# Editing a minibinder against an alphaproteobacterial chemotaxis protein

The starting design was an 87-residue helical minibinder against a chemotaxis protein from Alphaproteobacteria, possibly a single domain of it. All structures and binding effects below were computed, and none has been tested experimentally.

Target: MILPERVLTFTLGGEGFAIDAQCVREILEVPAITRVPGAPPFADGLVNVRGAIVPLADLSVAFDLERTCPDHEDTRVIVIETLVADEPATIGILAEKVNNVIAMDGVTVEAAPPVGMKWRSDFITGIARRDGRFVILPDLARILAEHLAQSAHA

Starting design: SKKKKKEKEKEKEILLEKVKPAMKVLKKILKKLEKGDKNVKIDFAFLLFVLSNAKKLKKFDDEDFEEYKKEFKDLIDKVFEELQKNQ

Structure prediction before any mutation:
Amino acid sequence: MILPERVLTFTLGGEGFAIDAQCVREILEVPAITRVPGAPPFADGLVNVRGAIVPLADLSVAFDLERTCPDHEDTRVIVIETLVADEPATIGILAEKVNNVIAMDGVTVEAAPPVGMKWRSDFITGIARRDGRFVILPDLARILAEHLAQSAHA
Amino acid sequence: SKKKKKEKEKEKEILLEKVKPAMKVLKKILKKLEKGDKNVKIDFAFLLFVLSNAKKLKKFDDEDFEEYKKEFKDLIDKVFEELQKNQ
């Protein structure tokens, strides 16, 4: 398992999460959200980011957490660039609150246990422990592949 | 470089073969939305496909591509606007 050098920490459903800071392009207050009819709850919104349409994903759905409320003053959109089915994609991640970028040097990271965990362990790259608290490192590629990517009908 | 030009032309052809069918689907969706059809469903995988290829199309500076860039972007924007009206 290769760990990112730096991560952006954020909150979903009261739980701490962290993602590779290198994939983060910007952090925005939530723009007006346009809902997509028939889209799954994981990703049913679109926002306009400087003229580009960006789909929103709510990781709280993947982890069976209370859904992120876009109207709360602390809610942010974390705009990331990543690969989905080997294609570059720009996606906005809803976060209950965005915290800090921290260095992963010297941080102990453990694998998610295969049994006994409330959440799917295949959605979790690892669990970091710092100062008596834990932070979940979600496997974004795995989560997005399962919830967003489907065979294209060309 | 002659080799680089040939590879770029092939890249353009592959991209257009993706974009043209996507534009046809977007036009059908737009017509339904403009008629007020409340049963329109949009495949999210299709939406990601559209947005990804729109981004790729922007990277080409050819005059030939400018017409496709404008039309594809206009279709995407119009679908987005119609969705906003649906609230």
């Amino acid at each position: 398992m290769i760990l990112p050098e730096r991560v952006l920490t954020f909150t979903l459903g009261g739980e701490g999460f962290a993602i590779d800071a290198q994939c983060v392009r910007e952090i925005l207050e939530v723009p007006a959200i346009t809902r997509v009819p028939g889209a799954p709850p994981f990703a049913d919104g679109l926002v306009n980011v400087r003229g580009a349409i960006v789909p929103l994903a709510d990781l709280s759905v993947a982890f069976d957490l209370e859904r992120t409320c876009p109207d709360h003053e602390d809610t942010r959109v974390i705009v990331i660039e990543t690969l989905v089915a080997d294609e570059p994609a720009t996606i906005g991640i809803l976060a209950e609150k965005v915290n800090n970028v921290i260095a992963m040097d010297g941080v102990t990271v453990e694998a998610a246990p295969p049994v006994g965990m409330k959440w799917r362990s295949d959605f979790i790259t690892g669990i970091a422990r710092r100062d008596g608290r834990f932070v979940i490192l979600p496997d974004l590629a795995r989560i997005l592949a399962e919830h967003l990517a489907q065979s294209a009908h060309a | 470089s002659k080799k680089k030009k040939k590879e770029k032309e092939k890249e353009k052809e592959i991209l257009l073969e993706k974009v043209k069918p996507a534009m046809k689907v977007l036009k059908k969706i737009l017509k339904k939305l403009e008629k007020g059809d409340k049963n329109v469903k949009i495949d999210f995988a299709f939406l990601l496909f559209v947005l990804s290829n729109a981004k790729k199309l922007k990277k080409f500076d050819d005059e030939d591509f400018e017409e496709y860039k404008k039309e594809f972007k206009d279709l995407i924007d119009k679908v987005f606007e119609e969705l906003q009206k649906n609230q």

The binder's second helix lay across a largely hydrophobic surface, with F44, L47, L48 and L51 covering target V36, A43, I53, P55 and L148. Further along, binder K55 and K56 formed salt bridges with target E81 and E87, respectively. The binder loop holding K41 and I42 ran beside target V36, P37 and G38. From the third helix, F80 sat against a patch including target L46 and I53, while binder L83 and Q84 met target P37 and T34. Edits always refer to binder positions.

## 1. I42H

Binder I42 rested against target V36 and shared a backbone hydrogen bond with target P37. With histidine there, the design came out behind in the prediction. It could not be placed reliably on the target. A polar ring probably suits the valine less well than an aliphatic side chain does.

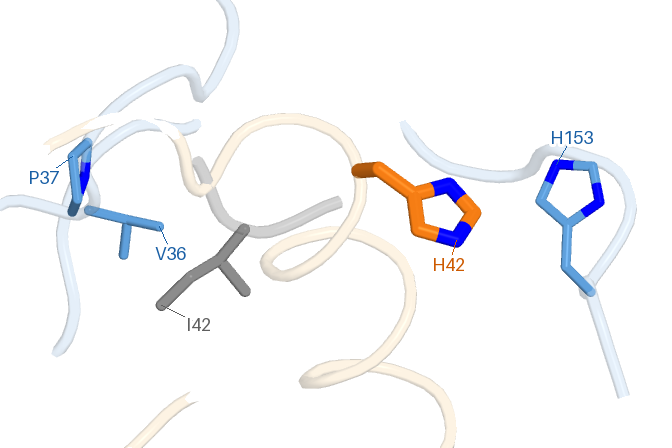
I42H laid onto the earlier design's pose, with the old side chain gray, the new one orange and target V36, P37 and H153 blue. In every panel, a dashed line is a polar contact in that particular model; the description keeps to bonds found in a majority of the models.

## 2. L83M

In the third helix, L83 leaned on target P37. Methionine made no clear difference to the prediction and was not kept. It held that contact and reached target L46, but binder L47 lost target V36 and binder F80 lost target N48. The gain and losses may have offset each other.

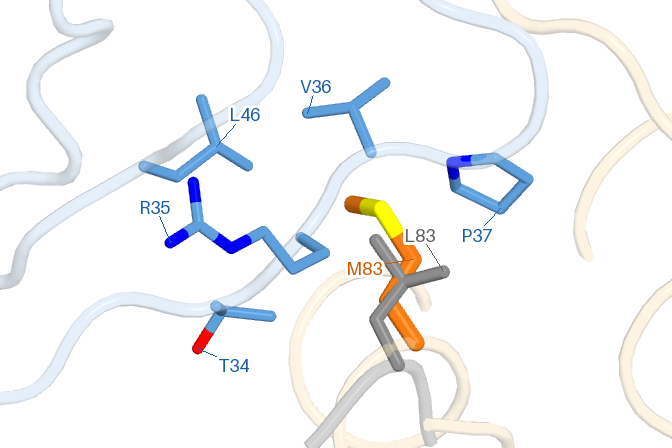
L83M beside target T34, R35, V36, P37 and L46.

## 3. V40Y and L83D

Binder loop residue V40 only grazed target P37, the proline against which binder L83 lay. The predicted effect of the pair was strongly negative. No dependable pose emerged. A carboxylate would plausibly be costly against the nonpolar proline ring, although the bulky tyrosine may also have contributed.

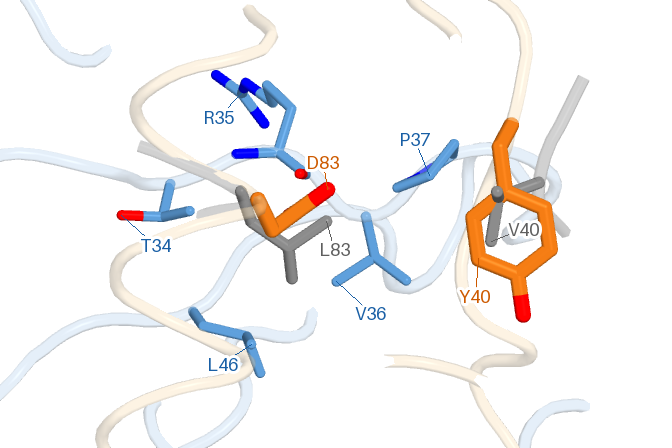
L83D and V40Y laid onto the earlier pose, near target T34, R35, V36, P37 and L46.

## 4. I42L and L48F

Binder I42 contacted target V36 and P37, and second-helix L48 contacted target L148. This design came out about level in the prediction, so the working design stayed unchanged. Binder L42 preserved both the packing and the backbone hydrogen bond, while F48 added target V84 and A89. Nearby, binder F44 and A45 also gained contacts. Both replacements seemed tolerated, perhaps because they remained hydrophobic.

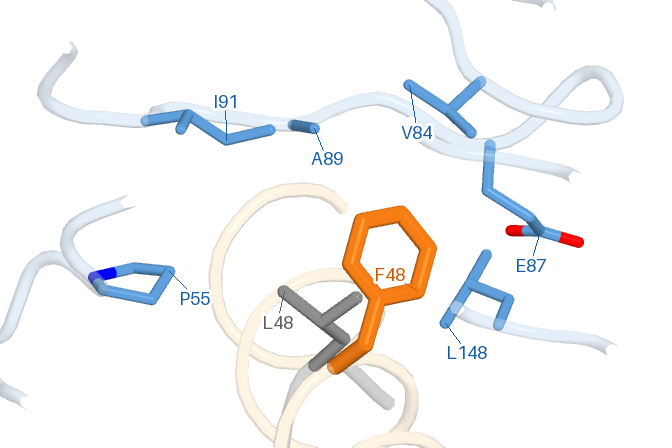
L48F among target P55, V84, E87, A89, I91 and L148.

## 5. L48P

Proline replaced the second-helix leucine that sat against target L148. The design fell far behind in the prediction, and its placement was uncertain. Proline lacks the backbone NH needed for helical hydrogen bonding, so it probably distorted the helix carrying much of the interface.

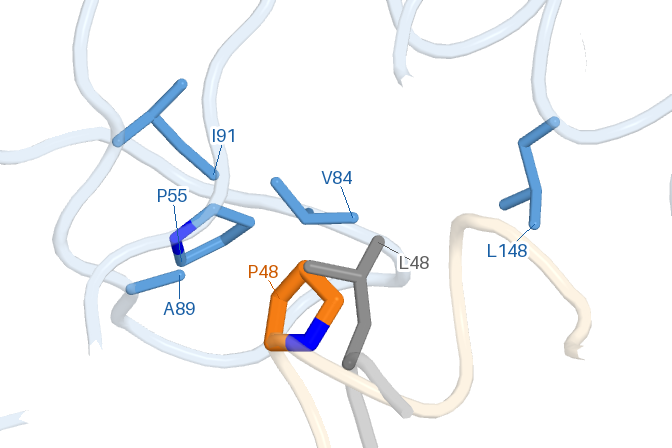
L48P with target P55, V84, A89, I91 and L148.

## 6. Q84L

Near the end of the third helix, Q84 lay against target T34. Leucine had a negative predicted effect. There was no trustworthy pose from which to read contacts, but an amide may be a better neighbor for the threonine hydroxyl than a hydrocarbon is.

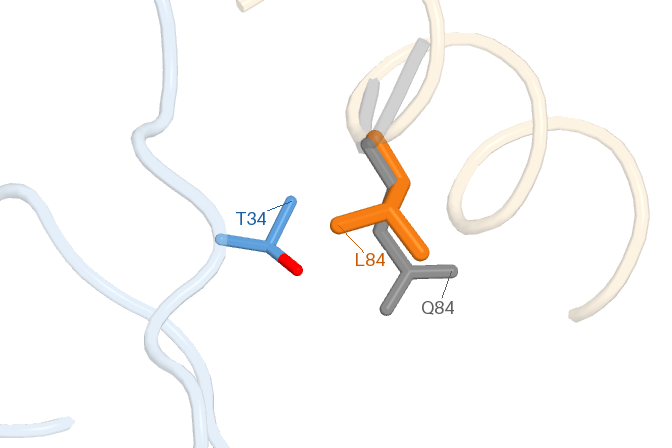
Q84L next to target T34.

## 7. V40T and L51A

Binder V40 brushed target P37, while second-helix L51 covered target I53 and P55. Together the edits put the design behind in the prediction. Binder T40 remained peripheral, and A51 scarcely reached target I53. Binder L48 and I76 picked up contacts with that patch, but K55 lost its hydrogen bond to target T90. Removing the leucine's bulk was the likelier cause, though it was not tested alone.

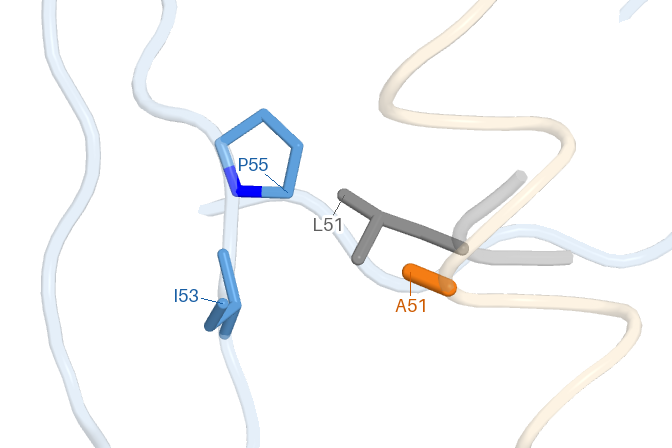
L51A facing target I53 and P55.

## 8. V40T and F80M

The same loop edit near target P37 was paired with a change at binder F80, which touched target T34, L46, N48 and I53. The prediction hardly moved, and neither edit was kept. Methionine retained all those partners except N48, suggesting that an aromatic ring was unnecessary. The apparent tolerance of V40T also pointed toward L51A as the liability in the previous design.

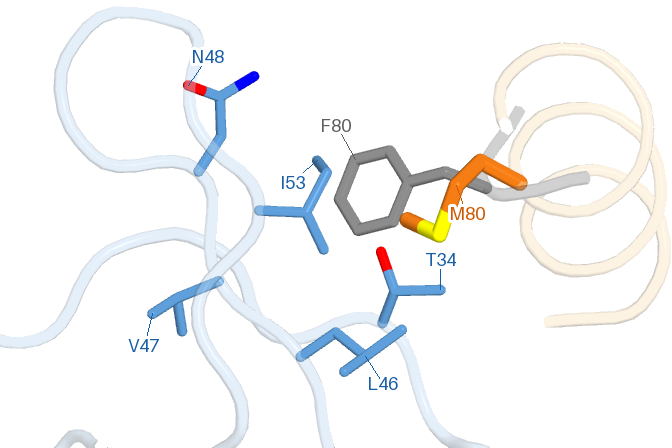
F80M with target T34, L46, V47, N48 and I53.

## 9. K18H and F80L

First-helix K18 made only glancing contact with target E87, and binder F80 spanned the patch from target T34 to I53. The predicted effect was neutral, leaving the working design as it was. Binder H18 had no lasting contact, and L80 kept only target I53. Binder Q84 gained a hydrogen bond to target T34, while binder S52 lost one to target P88. Position 80 appeared to accept a smaller hydrophobic residue.

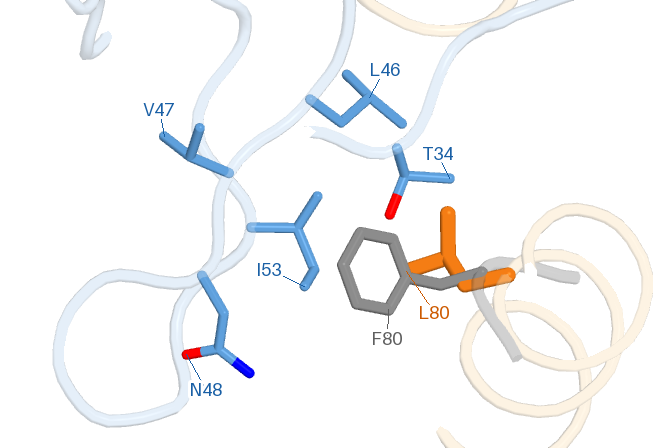
F80L with target T34, L46, V47, N48 and I53.

## 10. V40T, I42S, L51E and Q84T

In the binder loop, V40 skimmed target P37 and I42 lay against target V36. On the helices, L51 met target I53 and P55, and Q84 met target T34. The combination came out far behind in the prediction, with no reliable bound arrangement. Serine and glutamate probably matched the nonpolar surfaces poorly, but the four effects could not be separated.

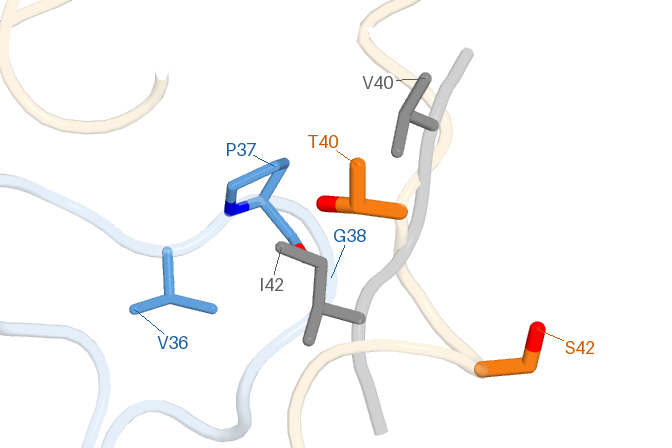
I42S and V40T laid onto the earlier pose, beside target V36, P37 and G38.

## 11. N53L

Binder N53, in the second helix, had no persistent contact with the target. The leucine design came out ahead in the prediction and became the working design. Binder L53 made no steady contact either, but F44 gained packing against target V36, A39 and L46. Leucine favors helices more than asparagine does, so it may have helped indirectly by steadying this one.

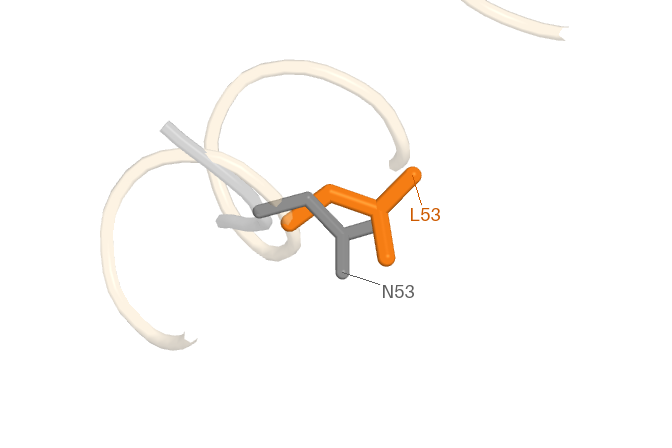
N53L, with no target residue close enough to be drawn.

## 12. D43S and L47V

Binder loop residue D43 lightly touched target A152, and second-helix L47 rested on target V36. The edits left the prediction essentially unchanged and were set aside. Binder S43 skimmed target S151 through H153, and V47 only just reached target L46 and P55. Binder F44 traded its recently gained contacts for target F42 and H147, a shift that may have compensated for the shorter valine.

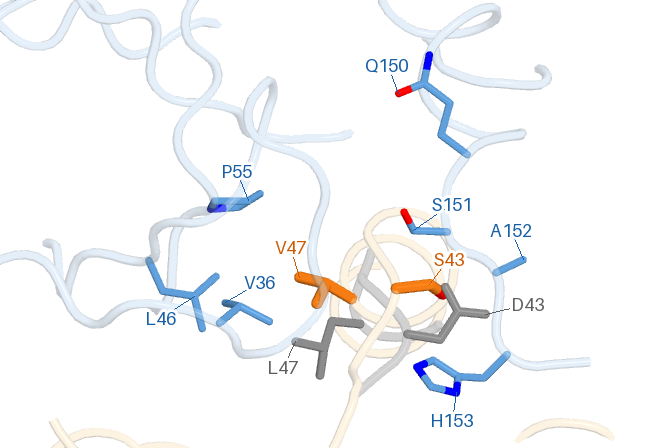
D43S and L47V with target V36, L46, P55 and Q150 through H153.

## 13. A22K, K41R, S52I and Q87N

First-helix A22 had no regular target partner, and binder K41 lay against target G38. Second-helix S52 hydrogen-bonded to the backbone of target P88. The binder's last residue, Q87, touched target T34 and R35 and hydrogen-bonded to the latter's backbone. The predicted effect was positive, and all four edits joined the working design.

Binder K22 stayed off the target, while R41 and N87 kept their predecessors' contacts. Binder I52 exchanged the hydrogen bond for packing against target E87 and A89, and binder F49 reached target A85. This broader nonpolar contact is a plausible explanation, although no edit was isolated.

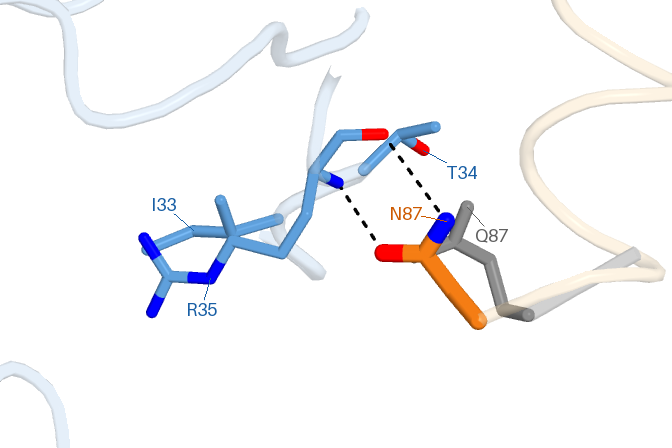
Q87N beside target I33, T34 and R35.

## 14. L48F and F49M

In the second helix, L48 now touched target V84 and L148, and F49 touched target V84 and A85. The design finished roughly even in the prediction and was not carried forward. Binder F48 added target P55, A89, I91 and A149, whereas M49 held no stable contact. As in design 4, a more widely packed phenylalanine brought no net advantage, here perhaps offset by its neighbor's loss.

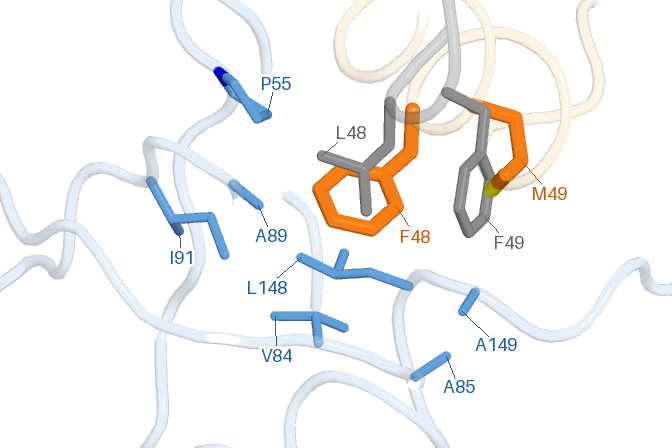
L48F and F49M among target P55, V84, A85, A89, I91, L148 and A149.

## 15. L48M and F80V

Binder L48 lay against target V84 and L148, and binder F80 against target T34, L46, N48 and I53. This pair came out ahead in the prediction, and both edits entered the working design. Binder M48 contacted target P55 and L148, while V80 kept target T34 and I53. Binder R41, F44 and K55 gained target P37, H147 and P88, respectively. A flexible methionine and a compact valine may have let the helices settle more favorably, but their separate contributions were unknown.

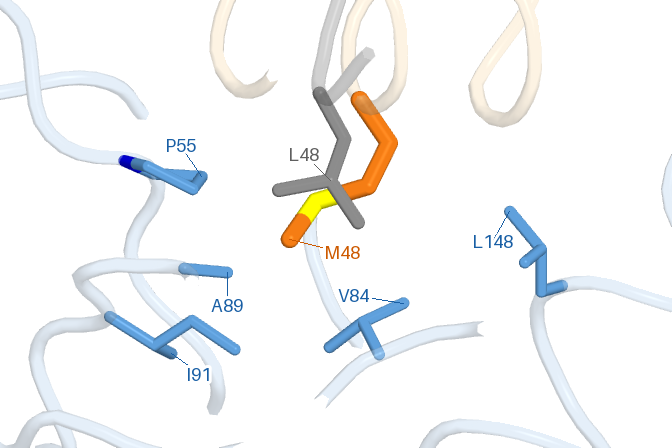
L48M among target P55, V84, A89, I91 and L148.

## 16. K59A

Late in the second helix, K59 made no sustained contact with the target. Alanine had no appreciable predicted effect and was not adopted. It also stayed clear of the target, consistent with a position outside the interface.

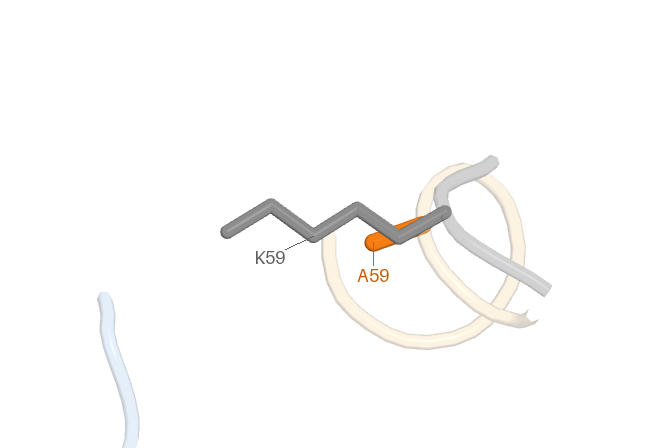
K59A, with no target residue near enough to be shown.

## The final design

Design 15 was the best overall, carrying A22K, K41R, L48M, S52I, N53L, F80V and Q87N. It came out far ahead of the starting design in the prediction, with a confidently modeled interface.

Final design: SKKKKKEKEKEKEILLEKVKPKMKVLKKILKKLEKGDKNVRIDFAFLMFVLILAKKLKKFDDEDFEEYKKEFKDLIDKVVEELQKNN

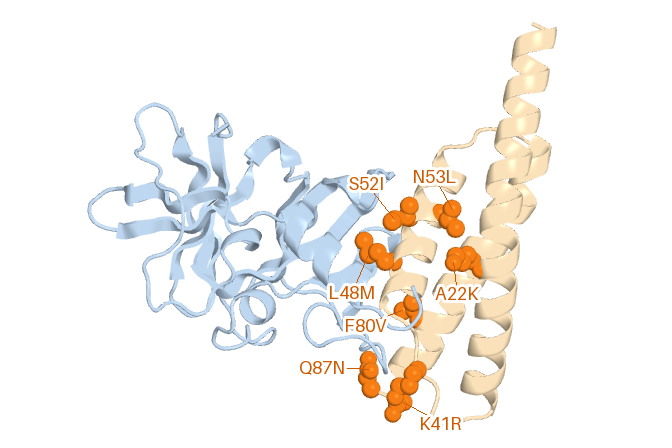
The whole final complex, with the target pale blue, the binder pale orange and side chains that differ from the start as orange spheres.

The predictions favor an intact second helix with a hydrophobic face. Binder F44, L47, M48, F49, L51 and I52 covered a surface including target V36, I53, P55, V84, A85 and L148. Position 48 accepted leucine, phenylalanine or methionine, while position 51 appeared to need nonpolar bulk. Leucine was preferred to asparagine at binder position 53, despite lacking a steady contact. Binder K55 and K56 retained their salt bridges to target E81 and E87, though neither was varied.

Along target T34 through G38, the models favor an aliphatic residue at binder position 42 with its backbone bond to target P37, leucine or methionine at 83, and glutamine at 84, which ended up hydrogen-bonded to target T34. Either amide at binder position 87 reached the backbone of target R35, and a modest hydrophobic side chain sufficed at binder position 80.

The predictions disfavor proline at binder position 48, histidine at 42 and leucine at 84. Less directly, the combined edits argue against serine at 42, alanine or glutamate at 51, and tyrosine at 40 together with aspartate at 83.